Engineer: Two sequences to start. The target is D-alanine--poly(phosphoribitol) ligase subunit 2 from Actinomycetes: MTTSSNRPAPESTGDPGTVQTDLLRFLEKRTGRVWATDADVFGTGGLSSLFAMELVVHLERTYGISVRGADLRMENFRTVLQMAALVERLRPPASGGPGA
The starting binder is an antibody Fv, heavy chain (HC) then light chain (LC): VH: EVQLVESGGGLVQPGGSLRLSCAASGFTSGFTAIHWVRQAPGKGLEWVASIMVFLDLPSYADSVKGRFTISADTSKNTAYLQMNSLRAEDTAVYYCARLDFTRIRIGGELGLELNNYWGQGTLVTVSS VL: DIQMTQSPSSLSASVGDRVTITCRASQSIVNYLAWYQQKPGKAPKLLIYSASTLQSGVPSRFSGSRSGTDFTLTISSLQPEDFATYYCQQILSEPLTFGQGTKVEIK

Backbone model:
């Protein structure tokens, strides 16, 4: 007797590729510019330091994470790639939760 | 009472140094960013420097890069502007300003509160 | 660097007049523009941020608008306490440049 309970897992909304794409869209909307995933967001011609907290809150709200203490570091926020890696490290393990 | 108080201004010869302080008091949340803005006599406002405190990320106007250093001491709720190699064109009233966002919960929902506060300024005069 | 061109440099108006001040950004800043009022001997005071959001405690006669890279501060009915110099500032990217200022003189 084989069980056929192979329901497709709910899609994860926090996949690194999806996170990068969402962040590129967020940055384009907020800055009116197109960004590369490895571009320095706060470098010459980048976002002002005024709006760094807006990025933090955006990540926390969108991905259900909490960015605190040691994670509030430039190496986690300098590029879209680094922010996506931070999200992956901090988000709950993938599951069939309500957000799927 | 919420306030920002600048100090450390004064008269200095060209090539000299001064250190400005900006002491914050009465705030319910620690600052996440502090700015220095200057105004030469009879002139408009000029942004000088900013620091994003929680990332230790300073930035500077081209006119002051390499000469000025912004820093902050969160344990003292104080920001600083170290000014070296001063020039006559640095003569101005120097304002510190808190223009930042802090995280806030409104009905359990995460959001942002804008802070906008200015000190009354401290005069720096660079003259022979 | 993003340049902010503010006009006029000065104007004279009577109490009750509608006053309009404009800033043009040299490139897109989306809605990342602030308006400040400064009275002689005082620090600047934020009136409007995000181009059109009125700061708490600022009278409703002040308003801001955006059309592309053109931004407008409007005072719908000028009051005696509105004698001041007004500045725009772009806050999208460093350097956080200001316009040159507009001095409003009451006749």
């Amino acid at each position: 007797m084989t069980t056929s309970s192979n329901r497709p897992a709910p899609e994860s909304t926090g996949d690194p590729g999806t996170v990068q794409t969402d962040l590129l869209r967020f940055l384009e909307k907020r800055t009116g510019r197109v960004w590369a995933t490895d571009a320095d967001v706060f470098g010459t011609g980048g976002l002002s330091s005024l709006f760094a907290m807006e990025l933090v809150v955006h990540l926390e709200r969108t991905y259900g994470i909490s960015v605190r203490g040691a994670d509030l570091r430039m190496e986690n926020f300098r590029t879209v790639l680094q922010m996506a890696a931070l999200v992956e490290r901090l988000r709950p393990p993938a599951s069939g939760g309500p957000g799927a | 009472e919420v306030q920002l108080v600048e100090s450390g201004g004064g008269l200095v010869q060209p090539g000299g140094s001064l250190r400005l302080s900006c002491a914050a008091s009465g705030f319910t949340s620690g600052f996440t960013a502090i700015h220095w803005v200057r105004q030469a006599p009879g002139k408009g406002l000029e942004w000088v420097a900013s620091i994003m405190v929680f990332l230790d990320l300073p930035s500077y106007a081209d006119s002051v890069k390499g000469r000025f250093t912004i820093s902050a001491d969160t344990s003292k709720n104080t920001a600083y502007l170290q000014m070296n190699s001063l020039r006559a064109e640095d003569t101005a009233v120097y304002y510190c300003a808190r223009l930042d966002f802090t995280r806030i919960r409104i009905g359990g929902e995460l959001g942002l509160e804008l802070n906008n506060y200015w000190g009354q300024g401290t005069l720096v005069t660079v003259s022979s | 660097d993003i340049q902010m061109t503010q006009s006029p440099s000065s104007l004279s108006a009577s109490v009750g007049d509608r006053v309009t001040i404009t800033c043009r950004a040299s490139q897109s800043i989306v809605n990342y523009l602030a308006w400040y009022q400064q009275k002689p001997g005082k620090a600047p005071k934020l009136l409007i941020y995000s181009a059109s959001t009125l700061q708490s405690g600022v009278p409703s006669r002040f308003s801001g608008s955006r059309s592309g890279t053109d931004f407008t501060l409007t005072i719908s009915s000028l009051q005696p306490e509105d004698f001041a110099t007004y500045y725009c500032q772009q806050i999208l990217s460093e350097p956080l440049t200001f316009g040159q200022g507009t001095k409003v003189e009451i006749k």
Where on the target does it sit?

Analyst: Everything here, structures and rankings alike, is computed; no assay stands behind it. Numbering runs sequentially along each chain. The target site centres on a helix with a greasy face, Leu50, Phe51, Ala52, Met53 and Val57, edged by the acids Glu54 and Glu60. Around it lie the loop from Phe42 to Ser48, the stretch from Leu72 to Phe77, and basic Arg30, Arg61 and Arg73. HC supplies most of the hydrophobic contact through CDR-H2 and CDR-H3, while LC covers Arg30, Phe51 and Ser48.

Engineer: The first candidate pairs HC F31P in CDR-H1 with LC E94L in CDR-L3. In the parent sequence, HC Phe31 has no steady target contact, while LC Glu94 touches Ser48 and hydrogen-bonds to Ser49. Could this give the binder a tighter hold?

Analyst: No, a looser hold is predicted, so the parent sequence stays. LC Leu94 makes only marginal contact with Ser48 and Ser49, and HC Pro31 still reaches nothing. A likely factor is the lost hydrogen bond, since leucine's side chain cannot form one.

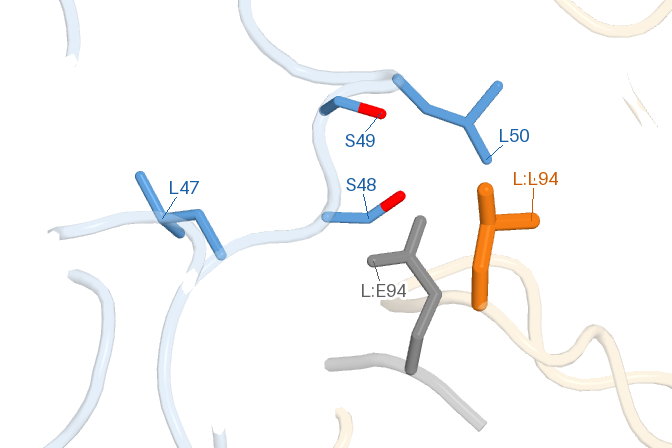
LC E94L beside target residues Leu47, Ser48, Ser49 and Leu50, with the old side chain gray, the new one orange and the target blue. The close-ups each come from a single predicted structure, whose polar contacts are dashed; a bond that most other predictions lack is treated as absent in the text.

Engineer: Next, HC L57F in CDR-H2 with HC L99E in CDR-H3. Leu57 rests against Met74 of the target, and Leu99 against Leu50. How does this candidate compare with the parent sequence in affinity?

Analyst: It is predicted to outperform it, and becomes the new parent sequence. HC Phe57 now reaches Phe42 as well as Met74, and HC Glu99 hydrogen-bonds to Ser49. The larger aromatic ring plausibly covers more of the greasy surface, but the two changes are not separated.

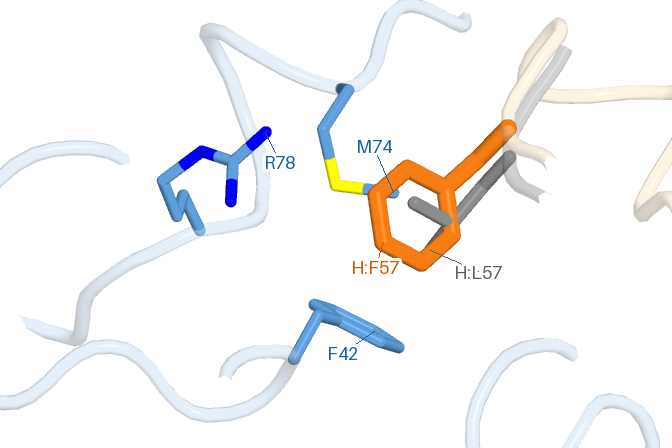
HC L57F beside target residues Phe42, Met74 and Arg78.

Engineer: With both carried forward, LC Y32F in CDR-L1 joins another try of LC E94L. Tyr32 contacts Leu50, Phe51 and Glu54, with a hydrogen bond to Glu54. LC Glu94 now holds Gly46 backbone to backbone. How does the binder compare after these changes?

Analyst: It is expected to bind comparably, so the parent sequence stays. LC Phe32 keeps Leu50 and Phe51, adds Arg30 and loses the hydrogen bond to Glu54. LC Leu94 keeps the backbone link to Gly46. The tyrosine's hydroxyl seems to carry little weight, unless the companion change hides its loss.

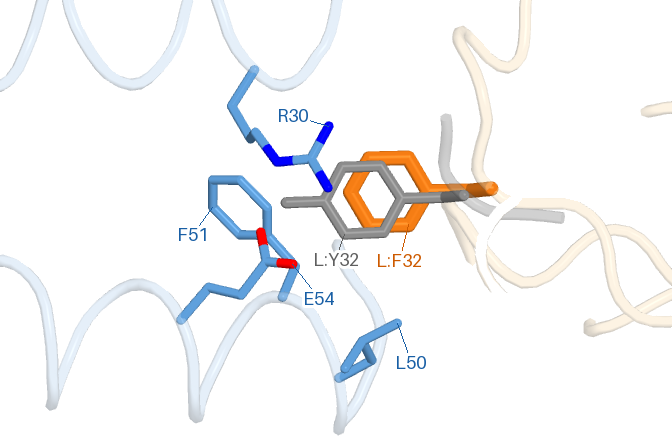
LC Y32F beside target residues Arg30, Leu50, Phe51 and Glu54.

Engineer: Now HC F101N in CDR-H3 and LC L92V in CDR-L3. Phe101 lies against Ser49, Leu50 and Met53. LC Leu92 touches Thr31 and Phe51, and its backbone bonds to Ser48. Is this likely to strengthen binding?

Analyst: No, it probably weakens it, and by a large margin in the predictions. The parent sequence stays. HC Asn101 has no steady contact, LC Val92 keeps Phe51 and a backbone bond to Ser48, and the whole modelled pose shifts. A small polar side chain probably cannot replace phenylalanine's hydrophobic contact, though LC L92V may contribute.

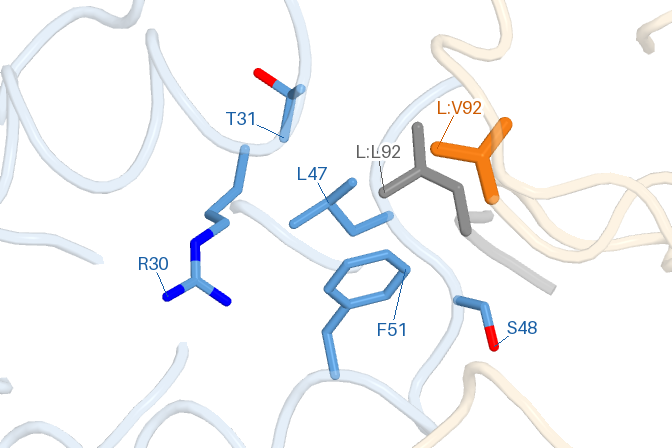
LC L92V beside target residues Arg30, Thr31, Leu47, Ser48 and Phe51.

Engineer: Two changes in CDR-H2: HC L55W and HC F57P. Leu55 touches Leu72, Arg73, Met74 and Phe77, and Phe57 covers Phe42 and Met74. Could they tighten the hold?

Analyst: No, the modelled hold is looser, and the parent sequence stays. HC Trp55 picks up Phe42 and Ala52 but gives up Leu72 and Arg73, while HC Pro57 touches nothing steadily. Losing the ring at 57 is a plausible cause, though the tryptophan may share the blame.

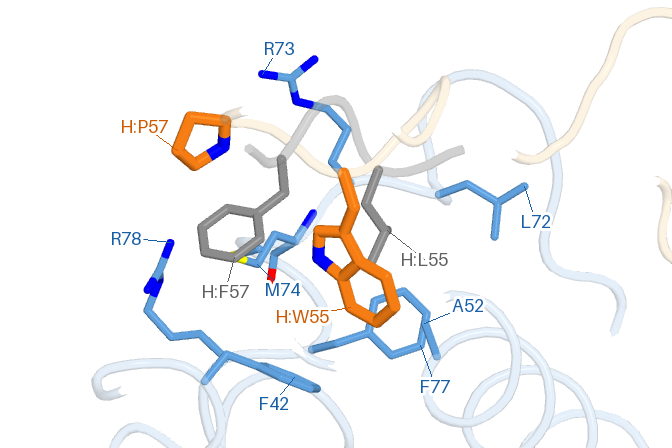
HC L55W and HC F57P beside target residues Phe42, Ala52, Leu72, Arg73, Met74, Phe77 and Arg78.

Engineer: HC F54L in CDR-H2 comes with HC E109F in CDR-H3. Phe54 sits against Ala52 and Met53, and Glu109 lies along Arg61. How does this candidate compare with the parent sequence?

Analyst: It falls short in predicted affinity, so nothing is carried forward. HC Leu54 has only a faint contact with Leu72, and HC Phe109 still covers Arg61 but without a negative charge. The smaller side chain at 54 probably gives up useful hydrophobic contact, though the pair cannot be untangled.

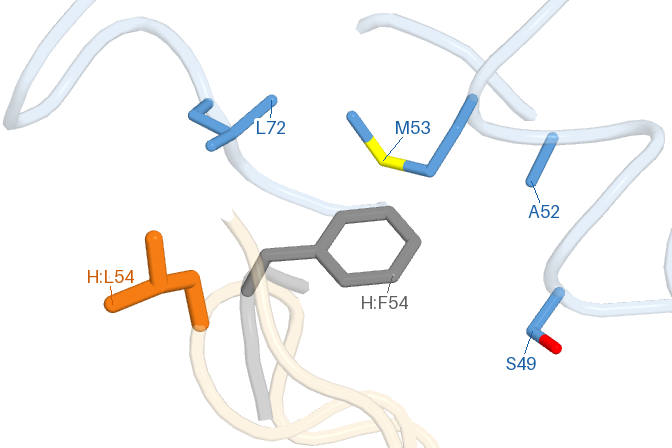
HC F54L beside target residues Ser49, Ala52, Met53 and Leu72.

Engineer: LC V30S in CDR-L1, again with LC E94L. Val30 touches Arg30 of the target, and Glu94 holds Gly46 through its backbone. How does the binder compare after these?

Analyst: It is predicted to bind better, and both changes enter the parent sequence. LC Ser30 still touches Arg30, and LC Leu94 keeps its backbone bond to Gly46. These contacts are nearly unchanged, so they don't explain the gain.

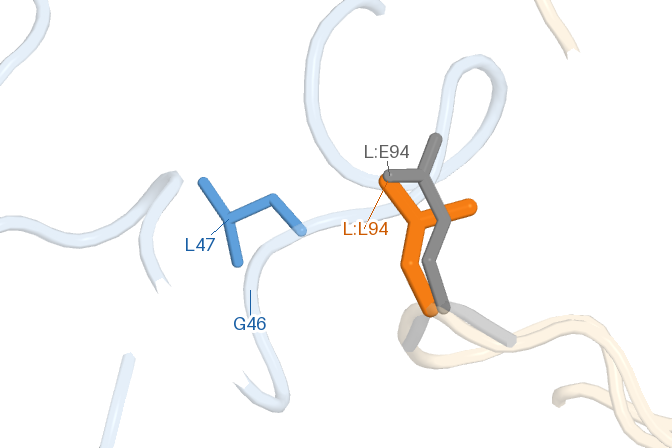
LC E94L beside target residues Gly46 and Leu47.

Engineer: HC F31V in CDR-H1 and LC Y32G in CDR-L1. Phe31 now touches Met53 and Leu72. Tyr32 covers Arg30, Leu50 and Phe51, and both touches and hydrogen-bonds to Glu54. Is strengthening likely?

Analyst: No, the predicted effect is neutral, and the parent sequence stays. HC Val31 keeps Met53 and Leu72, while LC Gly32 touches nothing steadily. The tyrosine's many contacts may count for little here, unless HC F31V offsets their loss.

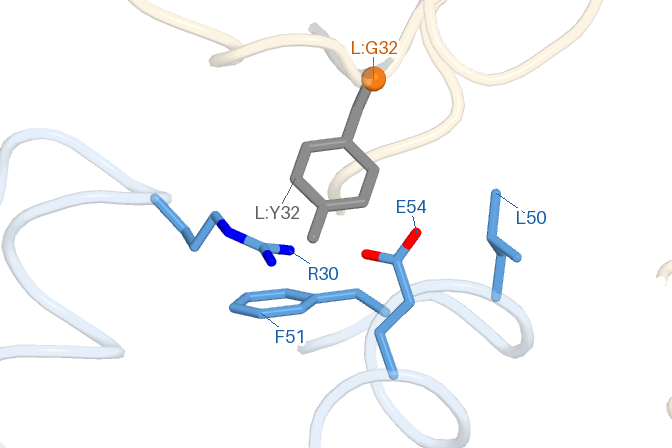
LC Y32G beside target residues Arg30, Leu50, Phe51 and Glu54.

Engineer: HC F31P returns, this time with LC L92Q. Phe31 touches Met53 and Leu72; LC Leu92 touches Arg30, Thr31 and Phe51, with backbone bonds to Ser48. Does this pair offer a tighter hold?

Analyst: Yes, a tighter hold is predicted, and both changes join the parent sequence. HC Pro31 keeps both its contacts. LC Gln92 keeps Phe51 and the backbone bonds to Ser48, and its side chain now hydrogen-bonds to the backbone of Arg30. That polar bond may help, but the pair does not isolate it.

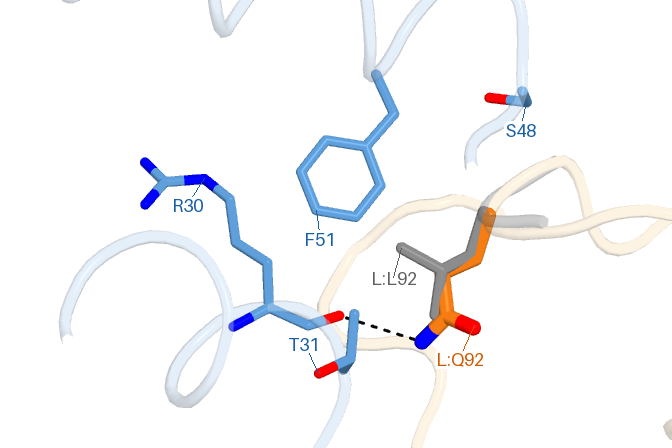
LC L92Q beside target residues Arg30, Thr31, Ser48 and Phe51.

Engineer: HC M52W in CDR-H2 and HC R103D in CDR-H3. Met52 touches Phe42, Ser48 and Ser49. Arg103 forms a salt bridge with Glu60, and its side chain hydrogen-bonds to the backbone of Val67. How does the affinity compare?

Analyst: It is predicted to fall far short, so the parent sequence stays. HC Trp52 spreads over more of the target, adding Leu47, Ala52 and Met74. HC Asp103 bridges to Arg61 but puts a negative charge near Glu60. Repulsion between those acids is a likely cause, though the tryptophan could also contribute.

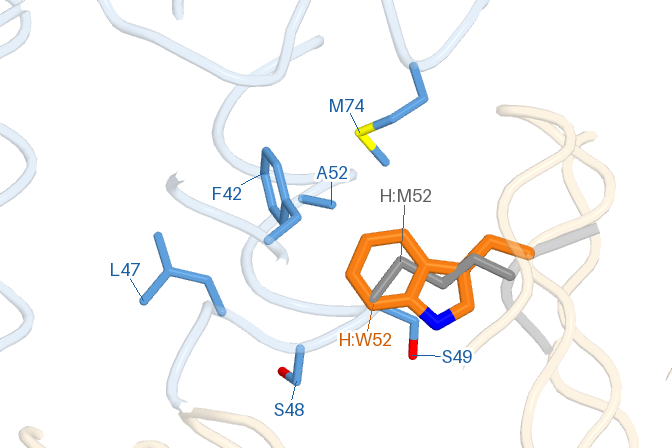
HC M52W beside target residues Phe42, Leu47, Ser48, Ser49, Ala52 and Met74.

Engineer: HC F101S in CDR-H3 with LC Y49N in the framework. Phe101 covers Ser49, Leu50 and Met53, while LC Tyr49 only grazes Leu50. How does binding compare?

Analyst: It is predicted to be worse, and the parent sequence stays. HC Ser101 retains only Met53, and LC Asn49 has no steady contact. Serine is small and polar, so the likely cost is hydrophobic contact at 101.

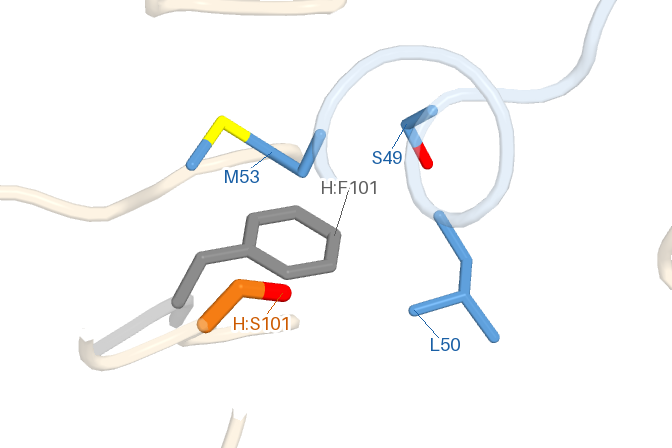
HC F101S beside target residues Ser49, Leu50 and Met53.

Engineer: HC L55Y in CDR-H2 and HC F101I in CDR-H3. Leu55 now touches Phe42, Leu72, Arg73 and Met74; Phe101 is as before. Is this likely to strengthen binding?

Analyst: No, it probably weakens it, by the predictions, and the parent sequence stays. HC Tyr55 keeps all four contacts and adds Phe77, and HC Ile101 touches the same three residues as phenylalanine. The contacts don't account for the drop.

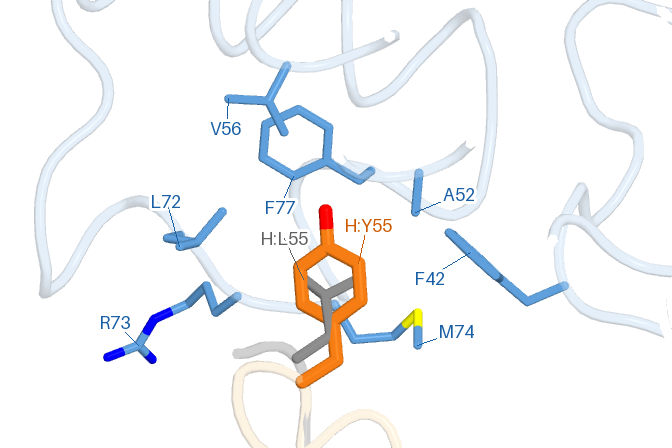
HC L55Y beside target residues Phe42, Ala52, Val56, Leu72, Arg73, Met74 and Phe77.

Engineer: HC P31K in CDR-H1 with HC L55E in CDR-H2. Pro31 touches Met53 and Leu72, and Leu55 has the same four neighbours. Could charge here tighten the hold?

Analyst: No, a looser hold is predicted, and the parent sequence stays. HC Lys31 keeps only Leu72. HC Glu55 forms a salt bridge with Arg73 but loses Phe42, Leu72 and Met74. One salt bridge probably does not repay that lost hydrophobic contact.

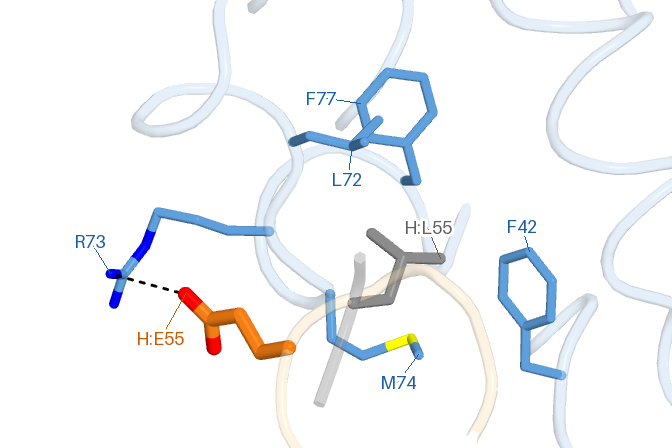
HC L55E beside target residues Phe42, Leu72, Arg73, Met74 and Phe77.

Engineer: HC E109Y in CDR-H3 and LC S93P in CDR-L3. Glu109 lies against Arg61, and LC Ser93 has slight contact with the loop from Gly45 to Ser48. How does this candidate compare?

Analyst: It closely matches the parent sequence in predicted affinity, so the parent sequence stays. HC Tyr109 still covers Arg61 and adds a hydrogen bond to it, while LC Pro93 keeps a faint touch on Gly46. Tyrosine probably replaces the glutamate's contact well enough.

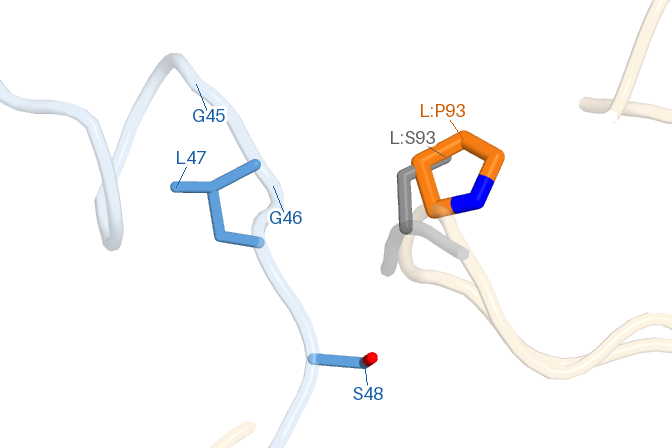
LC S93P beside target residues Gly45, Gly46, Leu47 and Ser48.

Engineer: HC L112F in CDR-H3 and LC L94W in CDR-L3. HC Leu112 touches Met53, Glu54 and Val57; LC Leu94 holds Gly46 by its backbone. How does binding compare?

Analyst: It is predicted to be worse, and the parent sequence stays. HC Phe112 adds Leu50, and LC Trp94 adds contacts along Gly45 to Ser48. The new contacts don't explain the loss, though two bulkier side chains may disturb their surroundings: HC Phe54 loses Ser49 and Met53.

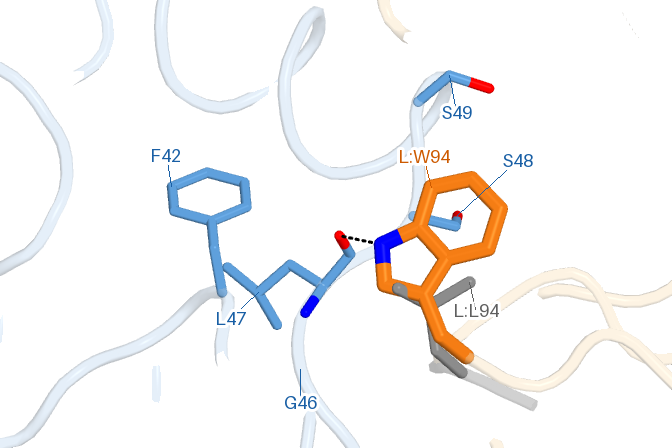
LC L94W beside target residues Phe42, Gly46, Leu47, Ser48 and Ser49.

Engineer: HC L55F in CDR-H2 with LC Q92M in CDR-L3. Leu55 touches Phe42, Leu72, Arg73 and Met74. LC Gln92 touches Phe51 and bonds to Arg30 and Ser48. Is strengthening likely?

Analyst: No, it is probably neutral, as modelled, and the parent sequence stays. HC Phe55 keeps all four contacts and adds Phe77. LC Met92 loses the side-chain bond to Arg30 but keeps Phe51 and the backbone bonds to Ser48. Both replacements are hydrophobic and preserve most contacts, which may be why little changes.

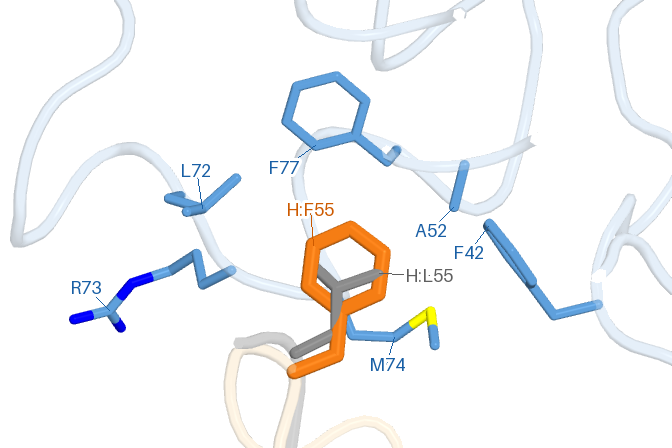
HC L55F beside target residues Phe42, Ala52, Leu72, Arg73, Met74 and Phe77.

Engineer: Which design ranks best overall?

Analyst: The parent sequence as it now stands, with HC F31P, L57F and L99E, and LC V30S, L92Q and E94L. It is predicted to bind far better than the starting design: VH: EVQLVESGGGLVQPGGSLRLSCAASGFTSGPTAIHWVRQAPGKGLEWVASIMVFLDFPSYADSVKGRFTISADTSKNTAYLQMNSLRAEDTAVYYCAREDFTRIRIGGELGLELNNYWGQGTLVTVSS VL: DIQMTQSPSSLSASVGDRVTITCRASQSISNYLAWYQQKPGKAPKLLIYSASTLQSGVPSRFSGSRSGTDFTLTISSLQPEDFATYYCQQIQSLPLTFGQGTKVEIK

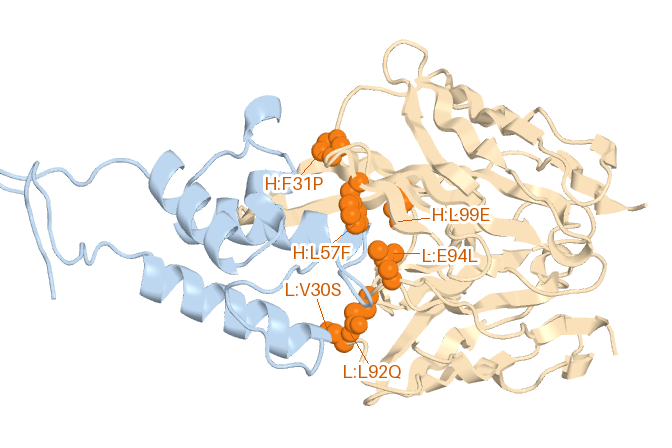
The whole final complex, target pale blue and binder pale orange, with the side chains that differ from the start as orange spheres.

Engineer: What does this target want from a binder?

Analyst: The predictions favor hydrophobic side chains from HC against the helix and its neighbouring loops. Phe101 stands out: asparagine, serine and isoleucine all rank worse there, though always beside another change. At HC 55, leucine serves well and phenylalanine appears tolerated, while tryptophan, tyrosine and glutamate all sit in weaker pairs. Phenylalanine is favored at HC 57 over leucine or proline, and probably at 54 over leucine.

Charge needs matching. HC Arg103 suits Glu60, and an acid there is best avoided. HC Glu99, bonded to Ser49, arrives in a favorable pair.

Some positions depend on context. HC Pro31 appears in both a weaker and a stronger pair, valine looks neutral and lysine doubtful. LC Leu94 goes with worse, equal and better outcomes depending on its partners. At LC 92, glutamine and methionine both look workable, with the backbone bonds to Ser48 kept. LC 32 seems forgiving.

Finally, more contact is not a reliable guide: the candidates with HC Trp52 and LC Trp94 touch more of the target at those positions, yet both are predicted to bind worse.